# Nanobody variants against a DUF427 protein

The target is a DUF427 domain-containing protein from Paracoccaceae: MASDIRIRKVPGRWVVRSDGAVLAETADALELEEDTLAPIILFPREDVAMAFLDAEGREDRALGTTQHFALVDASTTTPAVAWSVETPHADAARLAGHIAFDMRKVTVERL

The starting nanobody, numbered sequentially like the target: EVQLVESGGGLVQAGGSLRLSCVASGILVADYDFAWYRQPPGNERDWVATIQGKRIYYADSVKGRFTVSRDNAKNTLYLQMNSLEPEDTATYYCWDIDHKIWGQGTLVTVSS

In silico complex, binder last:
């Protein structure tokens, strides 16, 4: 069972912030749209400050095997801040190498 | 009509190398995004690599051993496979992400 999904490049520079710190910035963001869910902005992994992200659980999901990450900074650890599709199914092949962030826990904005 | 044709598969000893080709027609490989998948015998297709513009991403199991490239003059994608292991035995497919078209596949068998 596959949901209708659309993955497209989006224009502009995009940034992820937590408490003022920049976790990611790119001009090469993707947008994932799934029928019933709010659109998600994803960042190429090489444009993400991965040192702040610790791997935590993996699970098999509709888009592929998904790796979850906690945000770890000098004073706090915030679980489930980000995720990536590590082994994307064919309809999600464009998501390879990208990180998505939970916008309830960090700020994702277009500059 | 967009078509993709893979070739270059065969039997190879563990530790060996093989170069797969994916020749496109009906489109220019320079203009679109592609992926390589493989299907081990009796299993589902597994993601191997994605090429999007200048960015190339690899599955952890092949990183450092496999290399994807384009030859725009020949309208061809390549998958260079080095240090092959028996676990790499599979039918390898190229996938046109934009048009959602699979190639016919090429069988790679790695013997110990």
């Amino acid at each position: 069972m596959a949901s209708d999904i659309r993955i497209r490049k989006v224009p502009g520079r995009w940034v992820v912030r937590s408490d003022g710190a920049v976790l990611a910035e790119t001009a090469d963001a993707l947008e994932l749209e799934e029928d019933t869910l709010a659109p998600i902005i994803l960042f190429p992994r090489e444009d993400v400050a991965m040192a702040f992200l610790d791997a935590e659980g993996r699970e098999d999901r509709a888009l592929g095997t998904t790796q979850h990450f906690a945000l770890v900074d000098a004073s706090t650890t915030t679980p489930a801040v980000a995720w990536s599709v590590e082994t994307p199914h064919a309809d999600a092949a464009r998501l390879a190498g990208h990180i998505a962030f939970d916008m309830r826990k960090v700020t994702v904005e277009r500059l | 009509e967009v078509q993709l044709v893979e070739s270059g598969g065969g039997l190879v000893q563990a530790g060996g190398s093989l170069r797969l080709s994916c020749v496109a027609s009906g489109i220019l490989v320079a203009d679109y995004d592609f992926a390589w998948y493989r299907q081990p015998p009796g299993n589902e297709r597994d993601w191997v690599a994605t090429i999007q513009g200048k960015r190339i991403y690899y599955a952890d199991s092949v990183k450092g051993r496999f290399t994807v490239s384009r030859d725009n003059a020949k309208n061809t994608l390549y998958l260079q496979m080095n240090s092959l292991e028996p676990e790499d035995t599979a039918t390898y497919y190229c996938w046109d992400i934009d048009h959602k078209i699979w190639g016919q596949g090429t069988l790679v068998t790695v013997s110990s």

Every structure and outcome here is a computed prediction, not a laboratory measurement.

## The CDR loops

Is predicted binding impaired by K54S? Not at all; it is greatly enhanced, and this variant becomes the incumbent, the best design so far. Neither side chain at this CDR2 position holds a steady target contact. Nearby, binder Q52 now packs against target K9, and binder Y57 packs against and hydrogen bonds to target E46, so the benefit may be indirect.

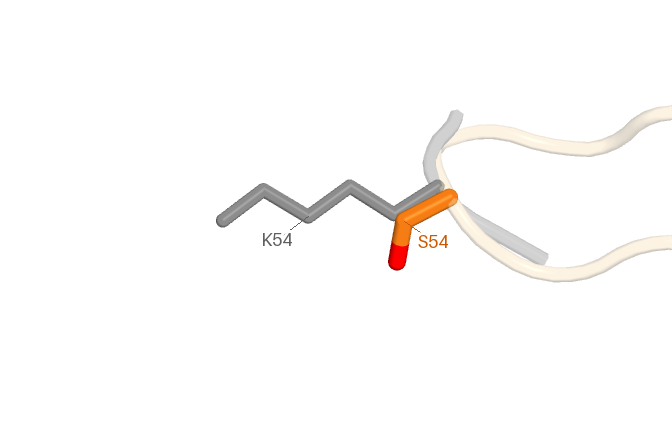
K54S, with the old side chain gray and the new one orange; target residues, blue in these close-ups, are too distant to appear. The close-ups each come from a single predicted structure, whose polar contacts are dashed; the discussion ignores those that don't recur across predictions.

Up, down or flat: predicted binding after Y57K + D98Y? Far down, and the incumbent stays. Y57 in CDR2 lies against target E46, A96, G97 and H98, while D98 in CDR3 forms a salt bridge with target R94. With that ring and that charge both removed, no reliable pose emerges, and neither replacement can be blamed alone.

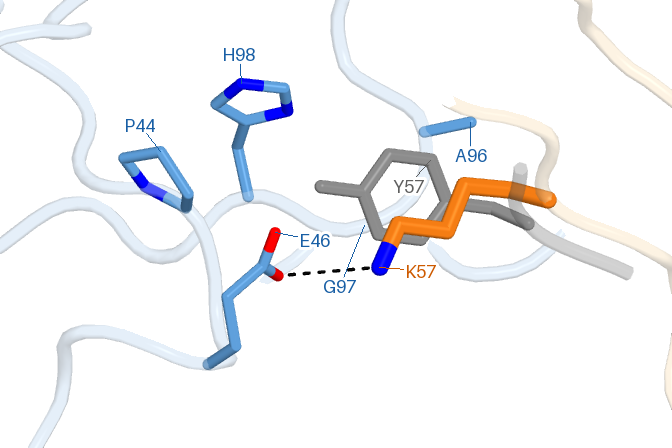
Y57K beside target P44, E46, A96, G97 and H98.

After D31N, does predicted binding go down? No, it goes up, and this variant takes over. The replacement removes a negative charge from CDR1, but neither residue steadily touches the target, and binder Q52 loses its hydrogen bond to the backbone of target R94. The contacts do not explain the gain.

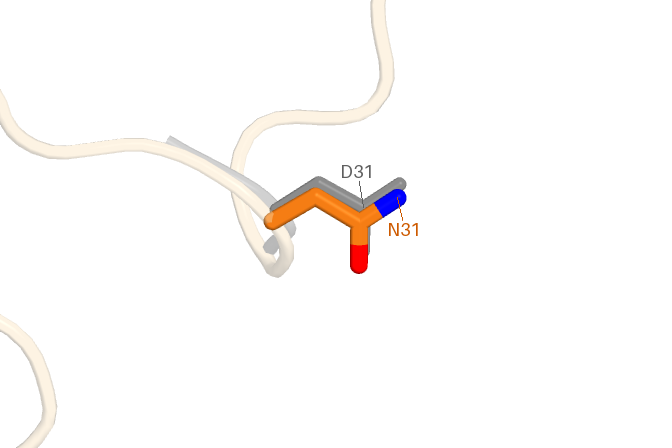
D31N, with no target residue near enough to draw.

Does Y57W impair predicted binding? Yes, severely, so tyrosine stays. The nanobody adopts a different pose, with tryptophan against target V22 and A49. The larger ring, which lacks tyrosine's hydroxyl, probably suits the original site beside target E46 and A96 poorly.

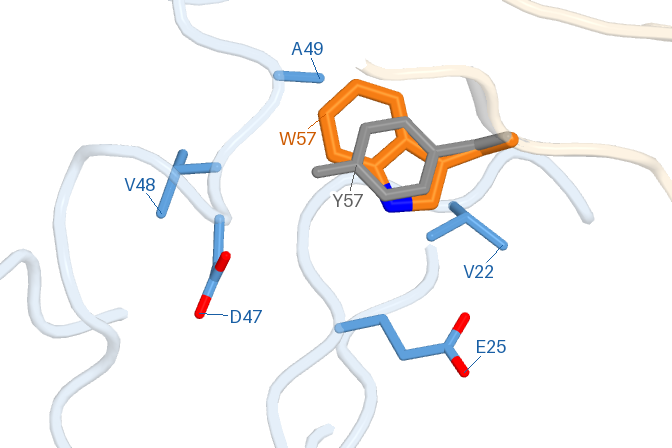
Y57W near target V22, D47 and A49, with the old binder laid onto the new pose.

Is predicted binding up, down or flat with A35G + Q52N? Up, and both replacements enter the incumbent. In CDR1, A35 only grazes target A93, and glycine makes no steady contact. In CDR2, Q52 packs against target R94, whereas the shorter asparagine hydrogen bonds to target K9. Binder T50 also gains packing against target A96. The new bond may help, but the replacements' effects cannot be separated.

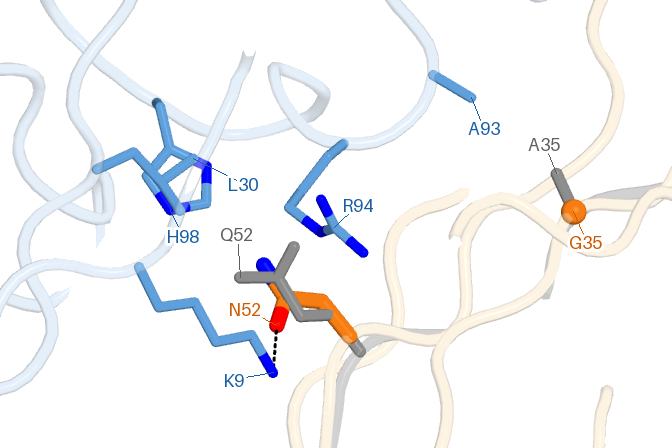
A35G + Q52N, with target K9, L30, A93, R94 and H98.

## Around the target's R94 and D91

Does predicted binding fall after D33E? Yes, it falls, and aspartate is kept. Either acid at this CDR1 position forms salt bridges with target K9 and R94, but binder N52 loses its hydrogen bond to K9. The longer glutamate may disturb the arrangement around that lysine.

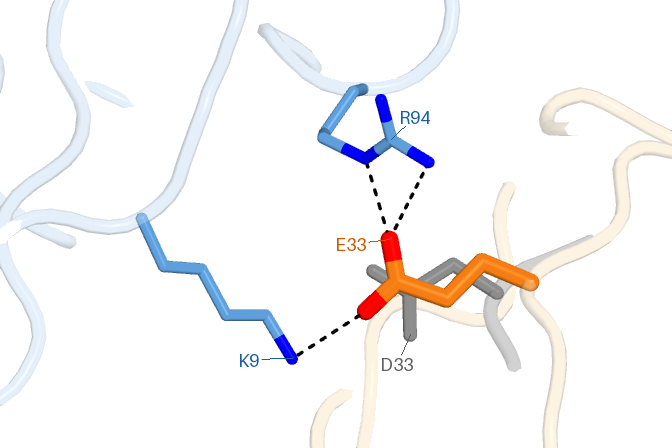
D33E with target K9 and R94.

Is modelled binding impaired by D98H? Yes, badly, and the variant is dropped. Aspartate's salt bridge with target R94 gives way to a glancing touch from the largely neutral histidine. Binder D33 and N52 also lose their bonds to target K9, suggesting that these polar contacts depend on one another.

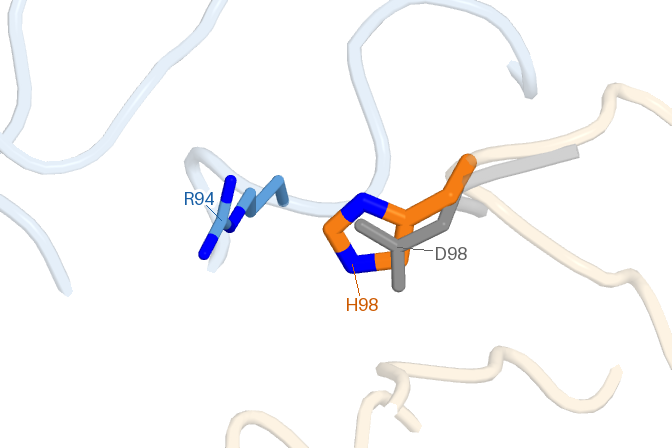
D98H with target R94.

Up, down or flat: expected binding after T50L + W95F? Sharply down, so neither is kept. T50 in CDR2 and W95 in CDR3 hydrogen bond to the backbone of target A93 and A90, respectively. Leucine packs against target R94 and A96, and phenylalanine against A90, but neither side chain can hydrogen bond. Framework residue Y37 loses its bond to target A90 too, and binder D60 comes near the like-charged target E86. Packing alone seems a poor substitute here.

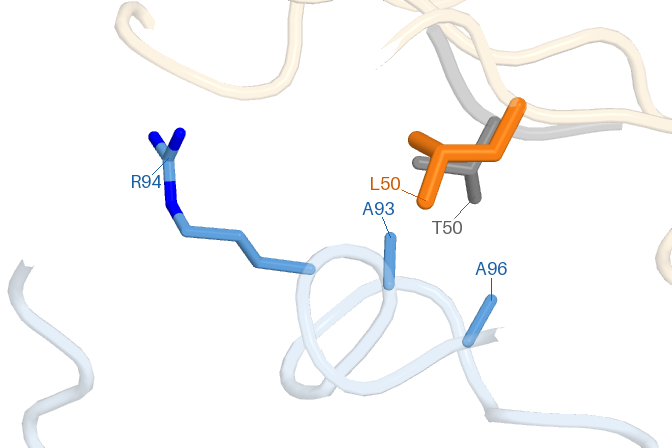
T50L with target A93, R94 and A96.

With T50D + Y57N, does predicted binding go down? Yes, a long way, and the incumbent stands. The nanobody finds no dependable pose. A charge replaces threonine beside target A93 and A96, and a small amide replaces the ring covering target A96, G97 and H98. Either could be responsible.

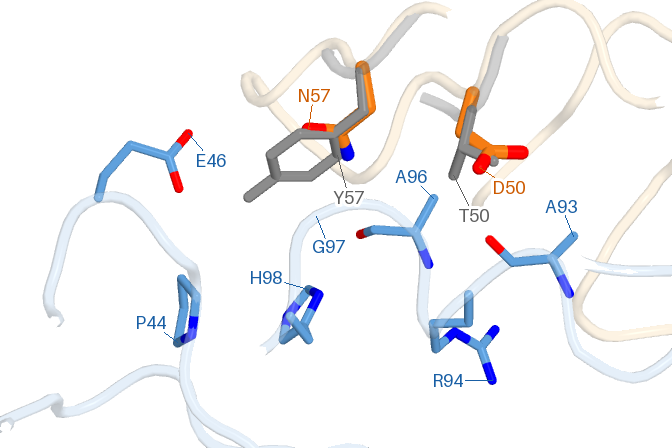
T50D + Y57N laid onto the earlier pose, near target E46, A93, R94, A96 and H98.

Does K100H impair predicted binding? No, it is about preserved, and the incumbent keeps its lysine. K100 in CDR3 forms a salt bridge with target D91, while histidine makes no steady contact. This bridge appears dispensable, as solvent-exposed ion pairs often are.

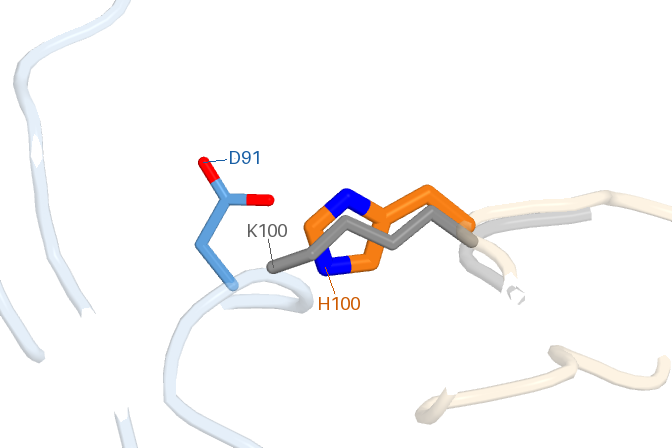
K100H with target D91.

## The target's E46 patch and its neighbors

Which way does predicted binding move after Y57N + I97W: up, down or flat? Steeply down, and both are discarded. Asparagine packs against target A96 and bonds to its backbone, but gives up tyrosine's contacts with target E46, G97 and H98. In CDR3, I97 rests on target A93 and R94, whereas the bulkier tryptophan keeps only R94. The pose shifts: framework W47 gains a backbone bond to target P88, while binder Y37 loses its bonds to target P88 and H89. Either size change might cause this.

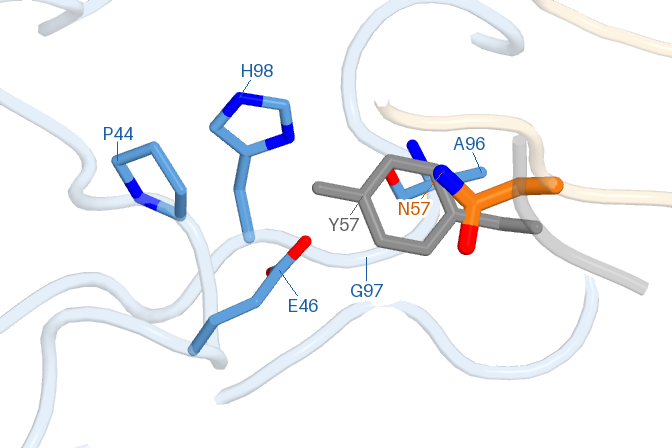
Y57N with target P44, E46, A96, G97 and H98.

After N31D + Y57H, does predicted binding drop? No, it stays about level, and the incumbent remains. Binder position 31 still has no steady contact. Histidine keeps the hydrogen bond to target E46 and the packing on E46, A96 and G97, losing H98 but adding a bond to the A96 backbone. A compact polar ring seems able to stand in for tyrosine, though the paired replacement could mask an effect.

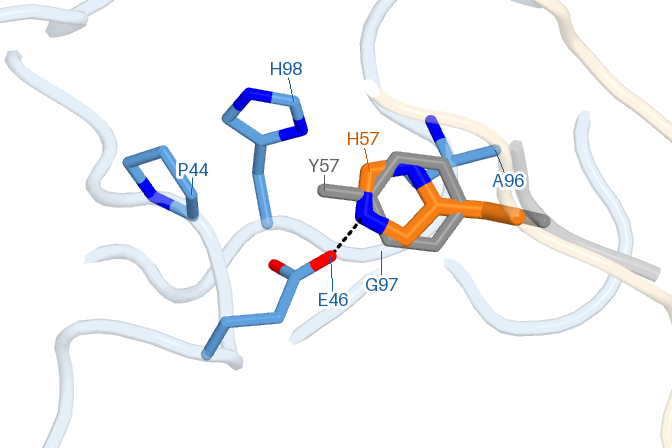
Y57H with target P44, E46, A96, G97 and H98.

Is predicted binding impaired by R55E? Yes, heavily, so arginine stays. R55 in CDR2 forms salt bridges with target D28, E46 and D47 and packs against target P44. Glutamate instead brings negative charge close to D28 and E46, which probably repel it. Binder Y57 also loses its bond to E46, and binder D33 and N52 lose theirs to target K9.

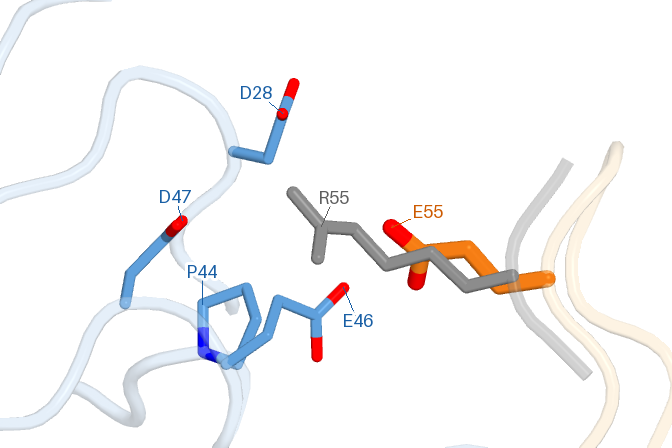
R55E with target D28, P44, E46 and D47.

Up, down or flat: computed binding after Y57H + D98Q? Far down, and the pair is rejected. Histidine again bonds to target E46 and A96, but neutral glutamine merely brushes target R94, and binder D33 and N52 let go of target K9. Since Y57H is tolerated alongside N31D, the lost charge at binder position 98 is the likelier cause.

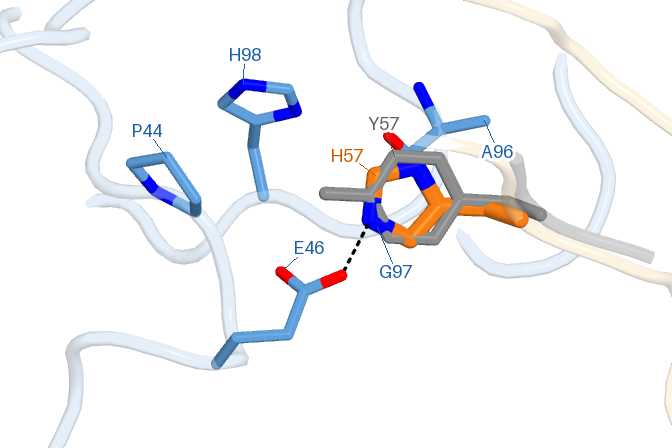
Y57H with target P44, E46, A96, G97 and H98.

## The loops facing the target's K9 and R94

Does predicted binding go down with G53V + I97P? Yes, greatly, and neither carries forward. G53 in CDR2 lightly touches target K9, while valine makes no steady contact. Proline keeps isoleucine's packing on target R94 but not on A93. Binder D33 and N52 lose their bonds to K9, and binder Y37 its bond to target A90. Both replacements restrict the backbone, so either could distort its loop.

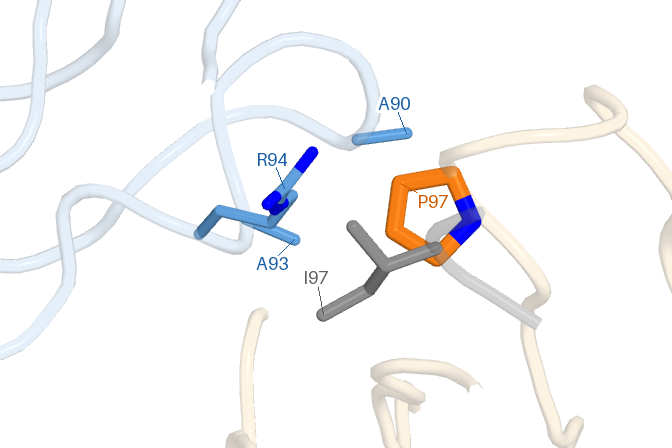
I97P with target A90, A93 and R94.

Does I97S impair expected binding? Yes, it does, and isoleucine is retained. Serine hardly reaches target A93 and R94, and binder N52 switches from target K9 to R94. Isoleucine's branched hydrocarbon probably fills space against the alanine and the arginine's nonpolar stem that a small polar residue leaves open.

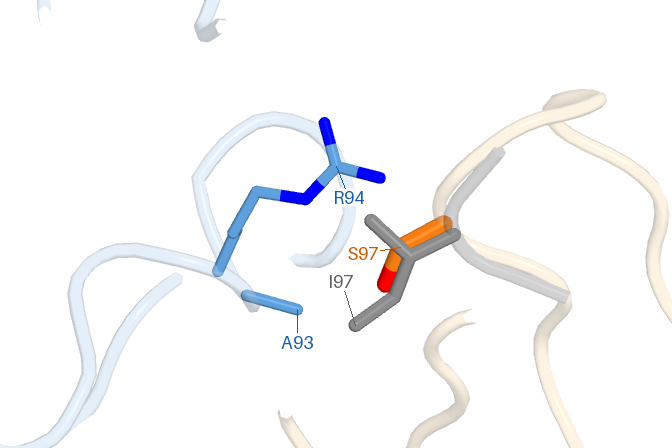
I97S with target A93 and R94.

Is predicted binding up, down or flat after D33T? Far down, with no trustworthy pose, so the incumbent holds. Neutral threonine cannot reproduce aspartate's salt bridges with target K9 and R94. Together with the milder loss from D33E, this suggests that charge matters most here and length matters too.

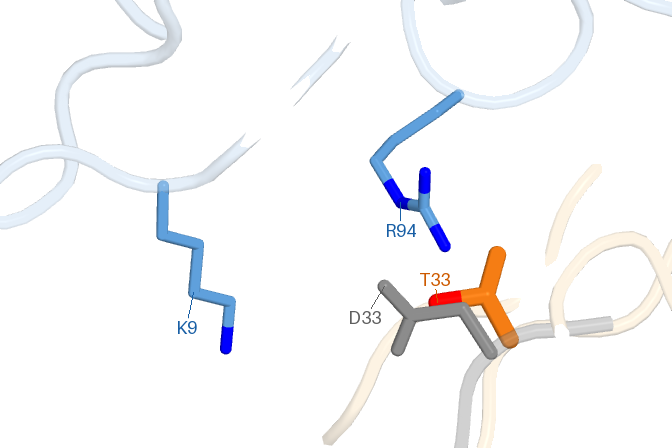
D33T with target K9 and R94.

After S54K, does modelled binding decline? No, it stays roughly level, and serine remains. Neither residue steadily contacts the target. Restoring lysine does not undo the large gain from K54S, so that benefit may depend on the surrounding sequence; the contacts leave this unresolved.

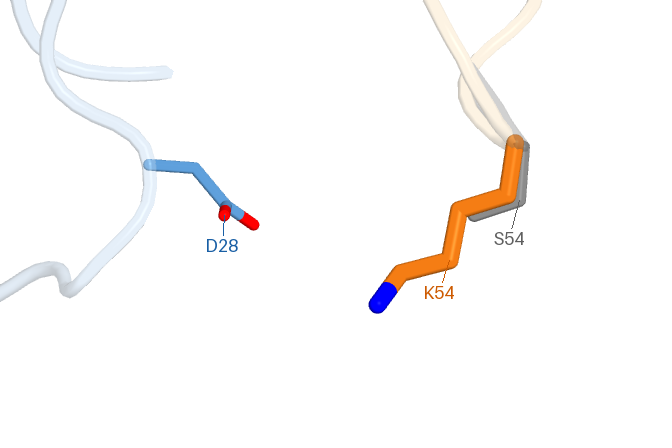
S54K with target D28.

Is predicted binding impaired by D98S? Yes, severely, and aspartate stays. Serine still hydrogen bonds to target R94, but the salt bridge is gone. As with the other replacements here, a neutral side chain seems unable to do the acid's job.

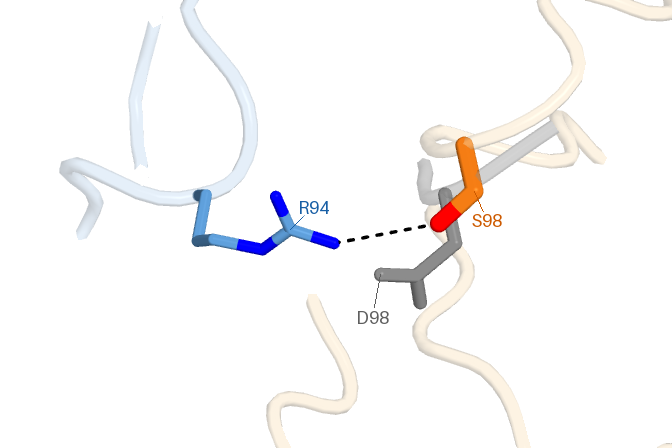
D98S with target R94.

## The whole interface

Which design comes out best? The one carrying D31N + A35G + Q52N + K54S, whose interface is confidently modelled and whose predicted binding is far better than the starting nanobody's.

Its sequence is: EVQLVESGGGLVQAGGSLRLSCVASGILVANYDFGWYRQPPGNERDWVATINGSRIYYADSVKGRFTVSRDNAKNTLYLQMNSLEPEDTATYYCWDIDHKIWGQGTLVTVSS

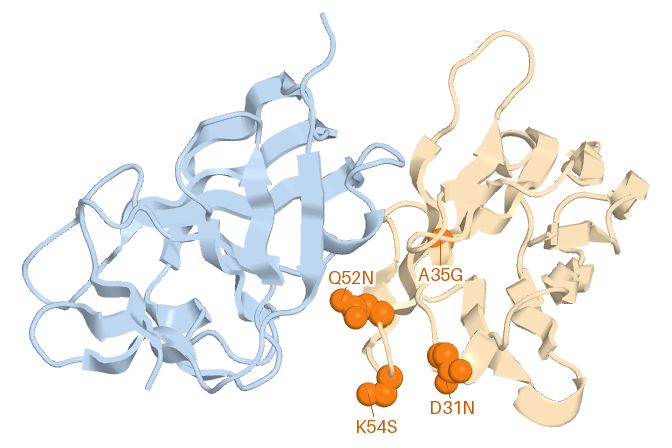
The final complex, with the target pale blue, the binder pale orange and side chains that differ from the start as orange spheres.

What does this target want from a binder? The predictions favor matched charges: aspartate at binder positions 33 and 98 for target R94, with D33 and N52 also engaging target K9, and arginine at 55 for the target's acidic D28, E46 and D47. They favor tyrosine, or possibly histidine, at binder position 57, bonding to target E46 while covering A96 and G97, and a medium-sized hydrophobic residue such as isoleucine at 97.

Along the target's stretch from P88 to A93, the favored design pairs packing with backbone hydrogen bonds from binder Y37, T50 and W95. Binder W47 and W102 add packing, though neither they nor Y37 are varied. Binder positions 54 and 100 look more forgiving.

The predictions argue against neutralizing either key aspartate, lengthening D33, reversing the charge at 55, putting tryptophan at 57, shrinking I97 to serine, or trading the hydrogen bonds of both T50 and W95 for packing alone.